# Reading an antibody interface on an ACT domain protein

The surface covered by this antibody Fv lay across the strands and adjoining loops of an amino acid-binding ACT domain protein from Oscillospiraceae. It combined a hydrophobic patch, a neighbouring group of basic side chains and several acidic loop residues.

Target sequence: MTIKQLSIFVENKPGRMSDVTHTLKDGNINIRAITTADSSDFGILRLIVDDTDKAIECLKKADYLVKMTNVIAVTAEDKPGGMAAIMKTLYKANISVEYMYSAFLNPSDVTACLILRVDSNENAIEALTDAGFKLLSADDLAKF

Starting antibody: VH: QITLKESGPTLVKPTQTLTLTCTFSGFSARTDFYHLSWIRQPPGKALEWLASIDEDNDKYYNPSLKSRLTVTKDTSKNQVVLTMTNMDPVDTATYYCARFIPLKGMYWGQGTLVTVSS VL: DIQMTQSPSSLSTSVGDRVTITCRASQDISSMLAWYQQKPGKAPKLLIYDADKLQSGVASRFSGSGSGTDFTFTISSLQPEDVATYFCQQISLSGLTFGQGTKLEIK

This is the structural model for those sequences.
Amino acid sequence: MTIKQLSIFVENKPGRMSDVTHTLKDGNINIRAITTADSSDFGILRLIVDDTDKAIECLKKADYLVKMTNVIAVTAEDKPGGMAAIMKTLYKANISVEYMYSAFLNPSDVTACLILRVDSNENAIEALTDAGFKLLSADDLAKF
Amino acid sequence: QITLKESGPTLVKPTQTLTLTCTFSGFSARTDFYHLSWIRQPPGKALEWLASIDEDNDKYYNPSLKSRLTVTKDTSKNQVVLTMTNMDPVDTATYYCARFIPLKGMYWGQGTLVTVSS
Amino acid sequence: DIQMTQSPSSLSTSVGDRVTITCRASQDISSMLAWYQQKPGKAPKLLIYDADKLQSGVASRFSGSGSGTDFTFTISSLQPEDVATYFCQQISLSGLTFGQGTKLEIK
């Protein structure tokens, strides 16, 4: 199973990320995971939110350039080697990771959550579930 | 400075598969790669978009040609490869690779003429 | 699916004249439109991005305007080196849509 990521393209200037988060705040949208990627000409803000459709509506009304991408949310035990086990599983399955970032979890959880963009979602899901890792759905992330 | 160079055969026979490679420099396929497109132009005719691949490794195809097209990326070589099956003389065109920069526009390679004939 | 309708398809005018070319989008695209110049046998060259912003190194006689669905490209005073085909492009993250082009000639 996959979840939806939003990518927002912004000018590479101070304050542009804050403007996006303000727009989402005004729309009553909670951010579950966030990361950035920058180039010389623009920035990409990558988000997992609690209400993807509502977020897209809010962002498009504010004239942001928005893209939606399918990504994988995988949990790991919050102990040494937990993340490395995920990466080793993907490597053994010959799955290329384009990027990854952490998701927010409740402070009482002893698990970590990674957001993964891979070259094959189907193959990665198969490899990770066969190795015993738990994947999160959109419904799972909405409950936090 | 960004550069894009198309390479591949200039003459293809009908029914054969065309493979074109776009080699790029001036940006990194791993950190700065964004939306690279294949576009063709038959002699004297309008531009026709074929396929694109983006920074998330999402692929997009012209619906009228989708069954014939495959686009892939090799980040270690800074290359994007287009494959187009079952070539026909009507596919004779200049083939361009072009990089789309968000919030701006497209930056084009020189193009390569591909002639499809017996 | 967004369609771009460009007019005129060809235009013949004199050096020094003002040239106007238009594009209409089938739906609101905000300011997400680019204009290109293509000379025979050459790759397209970006002139205008974001509807009205001049690309670096492009002569100031070129300009763009509009938002929403109606866009205009202008050459304030035509020069001999401006003989080319001009076309618009709707900026899309999932596919590319081009105007059919305007062939510009000098009388």

All structures and outcomes described here came from model predictions, and none from experiments. The prefixes H: and L: mark the antibody's heavy and light chains, and target residues carry no prefix. Numbering runs sequentially along each chain.

At the start, H:Pro102 rested on Phe9 and Phe42, while L:Met32 and L:Leu93 met Leu65. Aspartates in CDR-H2 paired with Arg46, Lys67 and Arg117. In each round, a script made replacements in the best design so far, called the parent sequence.

## The hydrophobic patch around Phe9 and Leu65

Round 1 changed H:phenylalanine 33 to tryptophan, L:methionine 32 to phenylalanine and L:serine 92 to leucine. Relative to the parent sequence, the variant was predicted to bind better, and all three replacements were carried forward.

H:Phe33 had made no steady contact, whereas H:Trp33 lay against Phe9, Phe42 and Ile44. L:Phe32 kept the methionine's contact with Leu65 and extended it to Asp63 and Tyr64, while L:Leu92 only grazed Leu65. Elsewhere, H:Glu55 gained a salt bridge to Arg46. Broader aromatic packing plausibly helped, although no single replacement could be credited.

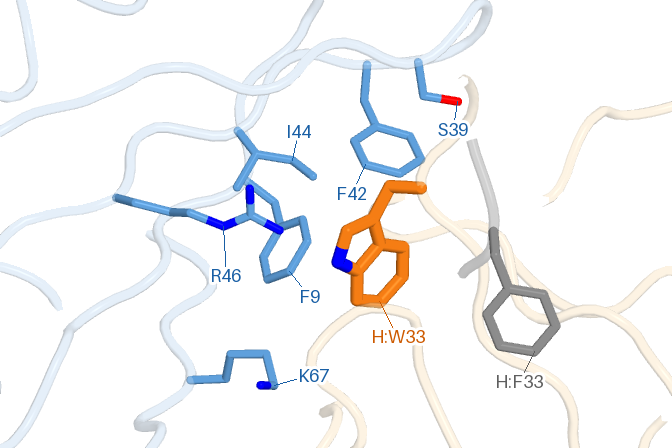
H:phenylalanine 33 to tryptophan near Phe9, Phe42 and Ile44, with the old side chain in gray, the new one in orange and target residues in blue. The close-ups each come from a single predicted structure, whose polar contacts are dashed; the text goes by what most predictions agree on, which may be fewer bonds.

Round 2 changed H:aspartate 54 to phenylalanine and L:phenylalanine 32 to valine. All told, this variant was computed to bind more weakly, and it was dropped.

H:Phe54 could lean on Lys67 but could not replace the aspartate's salt bridge to it. The short L:Val32 lost the packing against Asp63, Tyr64 and Leu65, and H:Asp56 also let go of Arg46 and Tyr99. Lost charge pairing, lost packing or both could have been responsible.

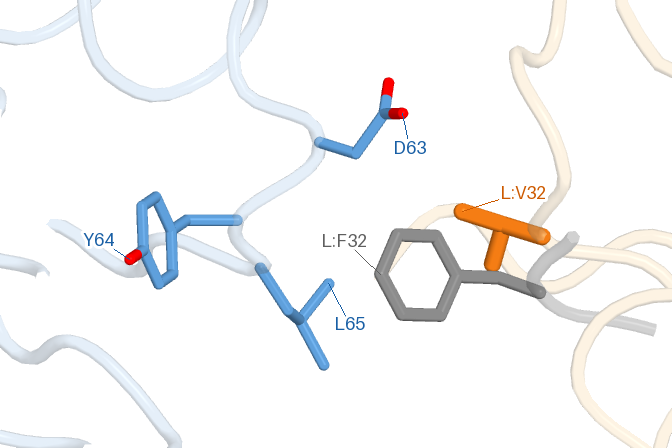
L:phenylalanine 32 to valine, beside Asp63, Tyr64 and Leu65.

In round 3, the binder bearing H:proline 102 to tyrosine and H:leucine 103 to asparagine was predicted to engage the target far less tightly than the parent sequence, which was retained.

H:Pro102 had covered Phe9 and Phe42, and H:Leu103 had spanned Phe9, Val10, Glu11 and Leu65. The variant could not be placed reliably on the target, so its contacts were unknown. Proline restrains a loop and leucine offers a nonpolar surface, and CDR-H3 may have needed either property.

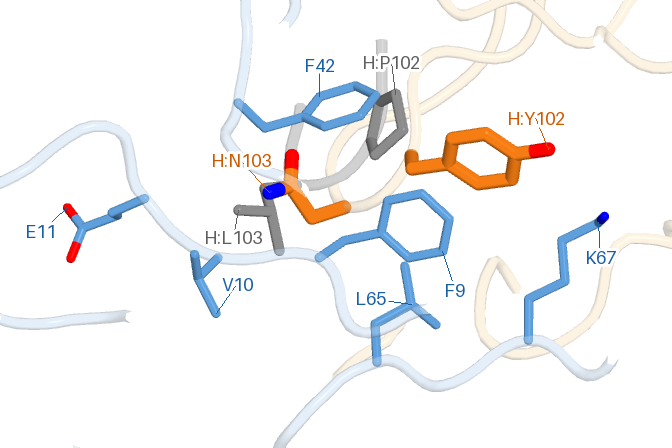
H:proline 102 to tyrosine and H:leucine 103 to asparagine, near Phe9, Val10, Glu11, Phe42 and Leu65.

Round 4 brought H:aspartate 32 to tyrosine, H:proline 102 to tryptophan and L:lysine 53 to histidine: a far worse binder by prediction, and one that was discarded.

Beforehand, H:Asp32 had brushed Ser39 and Ser40, the proline had sat on Phe9 and Phe42, and L:Lys53 had formed a salt bridge with Glu11. Again no trustworthy bound arrangement emerged. This round and the previous one both put a bulky aromatic in place of the proline, suggesting a poor fit there, though neither tested that change alone.

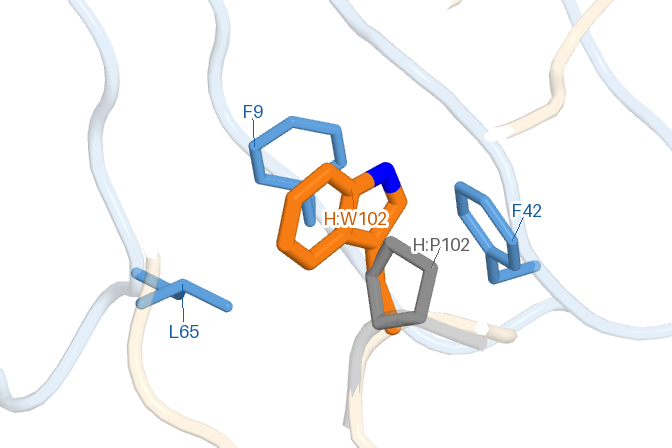
H:proline 102 to tryptophan, with Phe9, Phe42 and Leu65.

## CDR-H1 and the surface beneath it

Round 5 changed H:tryptophan 33 to tyrosine and L:isoleucine 91 to leucine. The predicted effect on binding was a gain, and the variant became the parent sequence.

H:Tyr33 covered Phe9, Phe42 and Ile44 just as tryptophan had, and L:Leu91, like isoleucine, scarcely reached Leu65. The contacts did not explain the improvement.

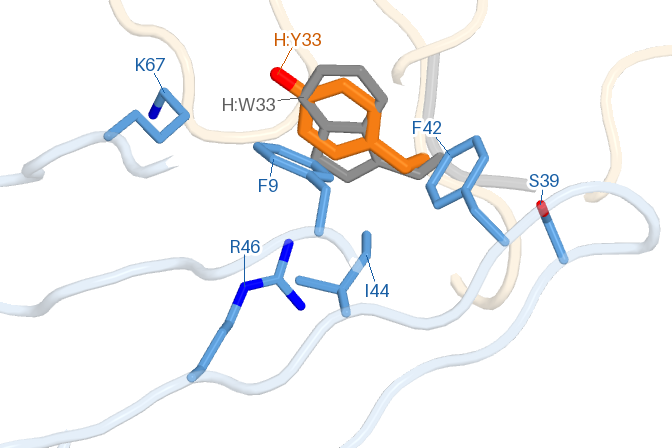
H:tryptophan 33 to tyrosine, near Phe9, Phe42 and Ile44.

In round 6, changing H:aspartate 32 to glutamate and H:leucine 36 to methionine strengthened modelled binding, and both replacements were kept.

The aspartate had only skimmed Asp38 and Ser39. Glutamate, longer by one methylene group, formed hydrogen bonds with Ser39 and the backbone of Ser40. That extra reach offered a possible explanation. Neither H:Leu36 nor H:Met36 made steady contact with the target, but an indirect contribution could not be excluded.

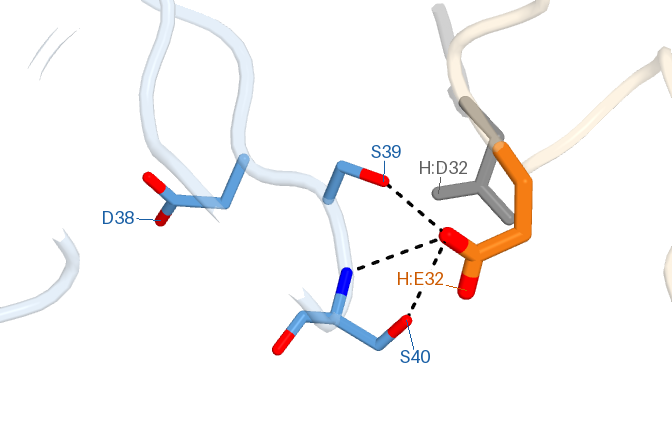
H:aspartate 32 to glutamate, beside Asp38, Ser39 and Ser40.

## The basic patch and the loop around Tyr64

Round 7 changed H:aspartate 56 to methionine and H:asparagine 57 to tryptophan. Relative to the parent sequence, the variant was expected to bind far worse, and it was set aside.

H:Asp56 had formed salt bridges with Arg46 and Lys67 and a hydrogen bond with Tyr99. Methionine packed against Lys67 and Tyr99 and kept the backbone hydrogen bond to Arg117, but it offered no charge. H:Trp57 gained a hydrogen bond to Glu98 while losing the asparagine's backbone bond to Arg117. Removing a carboxylate from between basic residues was probably costly, although the tryptophan may have shared the blame.

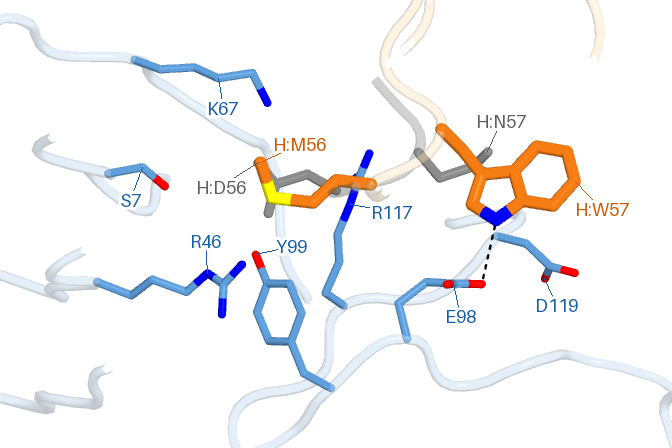
H:aspartate 56 to methionine and H:asparagine 57 to tryptophan, among Arg46, Lys67, Glu98, Tyr99 and Arg117.

Round 8 changed L:phenylalanine 32 to tyrosine and L:leucine 91 to glutamate. All told, the variant was predicted to bind about the same, so the parent sequence stood.

L:Tyr32 still packed against Tyr64 and Leu65 and added hydrogen bonds to the backbone of Asp63 and Leu65. L:Glu91 remained at the fringe of Leu65. A new hydrogen bond often just replaces one to water, which may be why these brought no net benefit.

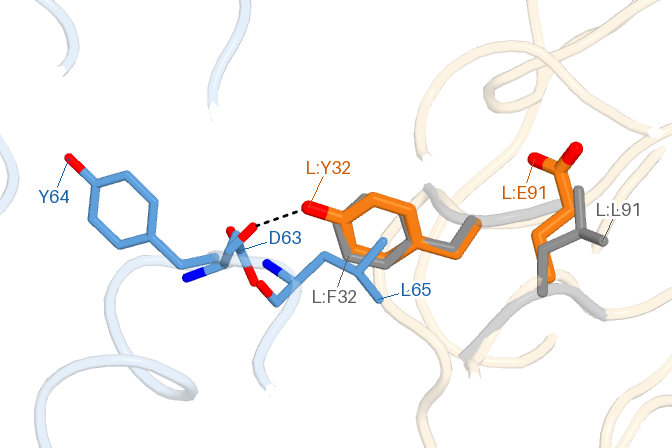
L:phenylalanine 32 to tyrosine and L:leucine 91 to glutamate, with Asp63, Tyr64 and Leu65.

In round 9, the binder bearing H:leucine 103 to valine, L:serine 30 to asparagine and L:leucine 91 to isoleucine was modelled as engaging the target less tightly than the parent sequence. It was not kept.

Where leucine had reached Phe9, Val10, Glu11 and Leu65, H:Val103 met only Phe9. L:Asn30 preserved the serine's contacts with Asp63 and added a hydrogen bond to the Lys60 backbone. Reduced hydrophobic coverage was a reasonable explanation, but L:Ile91 also undid part of round 5.

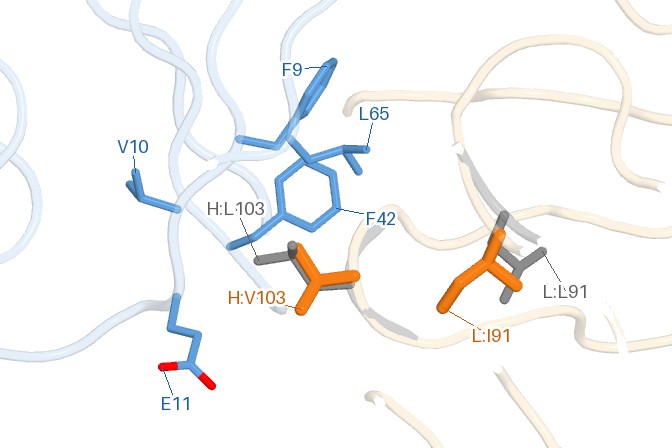
H:leucine 103 to valine and L:leucine 91 to isoleucine, with Phe9, Val10, Glu11, Phe42 and Leu65.

Round 10 brought H:aspartate 54 to glutamine and H:asparagine 57 to tryptophan: a worse predicted binder, which left the parent sequence in place.

H:Gln54 exchanged the salt bridge to Lys67 for a hydrogen bond and packing. H:Trp57 lay against Asp119, giving up the asparagine's contacts with Glu98 and Arg117. Between them, H:Asp56 lost its bonds to Arg46 and Tyr99 and gained a salt bridge to Arg117. As in round 2, neutralising H:Asp54 accompanied a loss, suggesting that its charge mattered, though neither round isolated it.

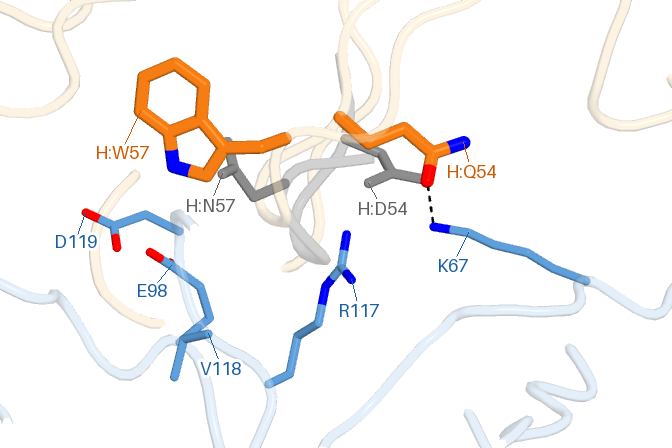
H:aspartate 54 to glutamine and H:asparagine 57 to tryptophan, near Lys67, Glu98, Arg117 and Asp119.

## CDR-L3 and the heavy-chain loops

Round 11 changed H:tyrosine 60 to leucine and L:leucine 91 to glycine. The computed effect on binding was essentially no change, and neither replacement was adopted.

H:Tyr60 had made only glancing contact with Lys67, and leucine made no steady contact at all. L:Gly91 stayed marginal to Leu65. Both positions appeared to contribute little directly.

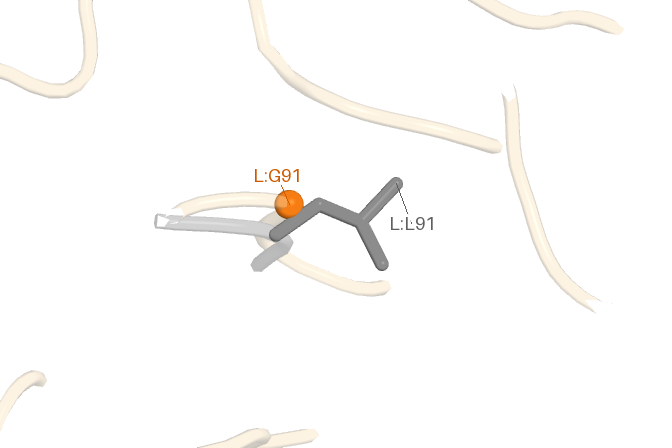
L:leucine 91 to glycine, with no target residue near enough to be drawn.

In round 12, changing H:glutamate 32 to asparagine, L:phenylalanine 32 to tyrosine and L:leucine 92 to isoleucine left predicted binding about as it was. The parent sequence was retained.

H:Asn32 lost the hydrogen bonds to Ser39 and Ser40, while L:Tyr32 again bonded to the backbone of Asp63 and Leu65. L:Ile92, like leucine, hardly touched Leu65. Elsewhere, H:Tyr33 lost its hydrophobic contacts and H:Glu55 settled against Phe9 and Ile44. Gains and losses may have cancelled, or these CDR-H1 contacts may have been less important than they looked.

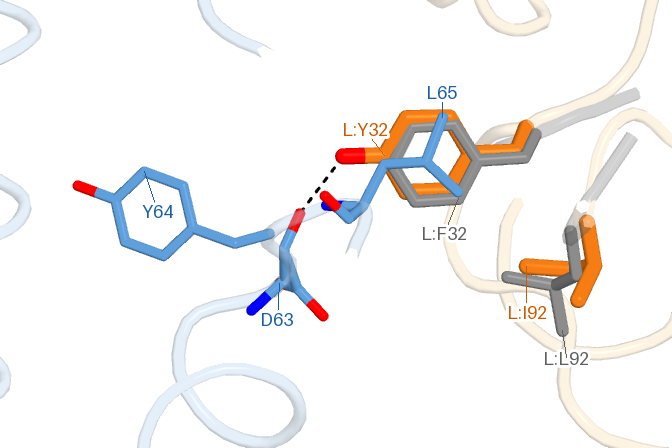
L:phenylalanine 32 to tyrosine and L:leucine 92 to isoleucine, with Asp63, Tyr64 and Leu65.

Round 13 changed H:leucine 103 to valine and L:leucine 91 to tryptophan. Relative to the parent sequence, the variant was predicted to bind worse and was dropped.

This time H:Val103 touched only Phe42, again giving up the leucine's broad coverage. Even the large L:Trp91 barely reached Leu65. Since that light-chain position had tolerated glutamate and glycine, the valine shared with round 9 was the likelier cause.

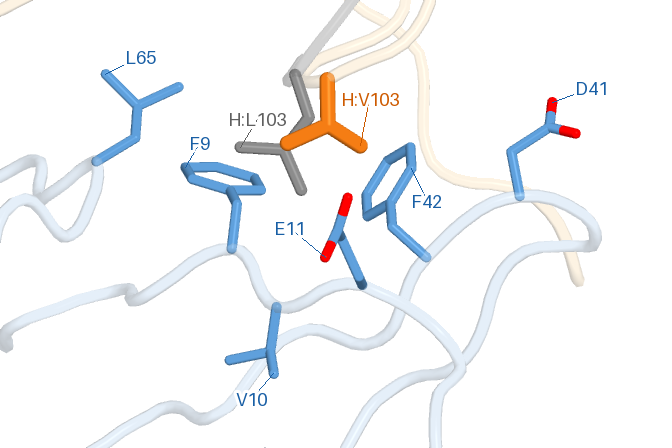
H:leucine 103 to valine, near Phe9, Val10, Glu11, Phe42 and Leu65.

Round 14 changed H:aspartate 58 to serine and L:leucine 92 to tryptophan. All told, the variant was computed to bind more weakly, and it was not carried forward.

H:Asp58 had formed salt bridges with Lys67 and Arg117 and a hydrogen bond with Thr69. Serine kept none of them, and H:Asp56 also lost its pairing with Arg46. L:Trp92 found new packing against Lys60 and Tyr64, which apparently did not make up for the disrupted charge network.

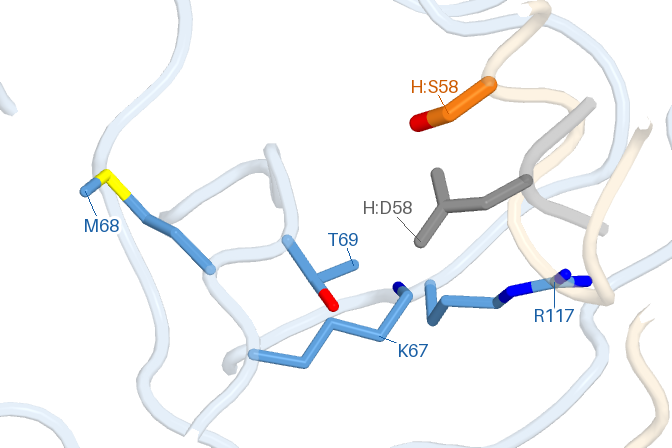
H:aspartate 58 to serine, near Lys67, Thr69 and Arg117.

## The interface as a whole

The best design was the one from round 6, which was predicted to bind far better than the start and had a confidently modelled interface. It differed from the start by H:Glu32, H:Tyr33, H:Met36, L:Phe32, L:Leu91 and L:Leu92.

Final antibody: VH: QITLKESGPTLVKPTQTLTLTCTFSGFSARTEYYHMSWIRQPPGKALEWLASIDEDNDKYYNPSLKSRLTVTKDTSKNQVVLTMTNMDPVDTATYYCARFIPLKGMYWGQGTLVTVSS VL: DIQMTQSPSSLSTSVGDRVTITCRASQDISSFLAWYQQKPGKAPKLLIYDADKLQSGVASRFSGSGSGTDFTFTISSLQPEDVATYFCQQLLLSGLTFGQGTKLEIK

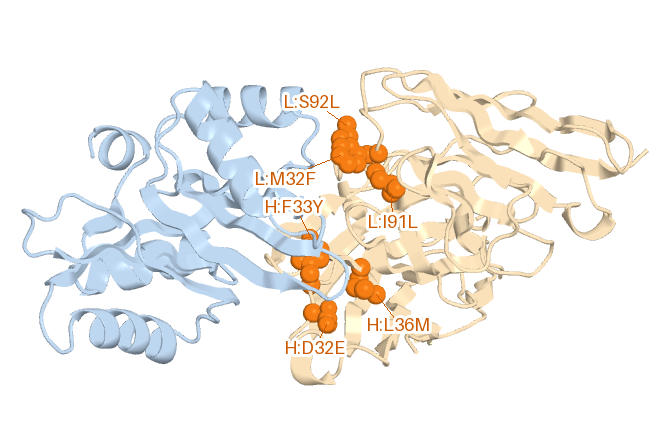
The whole final complex, with the target in pale blue, the binder in pale orange and side chains that differ from the start as orange spheres.

Because every round combined replacements, the preferences at single positions remained inferences. Over the hydrophobic patch, the predictions favored an aromatic ring such as H:Tyr33 against Phe9, Phe42 and Ile44, the compact H:Pro102, and the full reach of H:Leu103. They also favored an aromatic at L:32 against Tyr64 and Leu65, where phenylalanine and tyrosine fared similarly.

Facing Arg46, Lys67 and Arg117, they favored keeping the carboxylates of H:Asp54, H:Asp56 and H:Asp58. Support for H:Glu32 beside Ser39 was weaker, and H:60 and L:91 seemed tolerant of change. The replacements to avoid, on these predictions, were neutral residues in place of those CDR-H2 aspartates, tryptophan at H:57, bulky aromatics at H:102, valine or asparagine at H:103, and valine at L:32.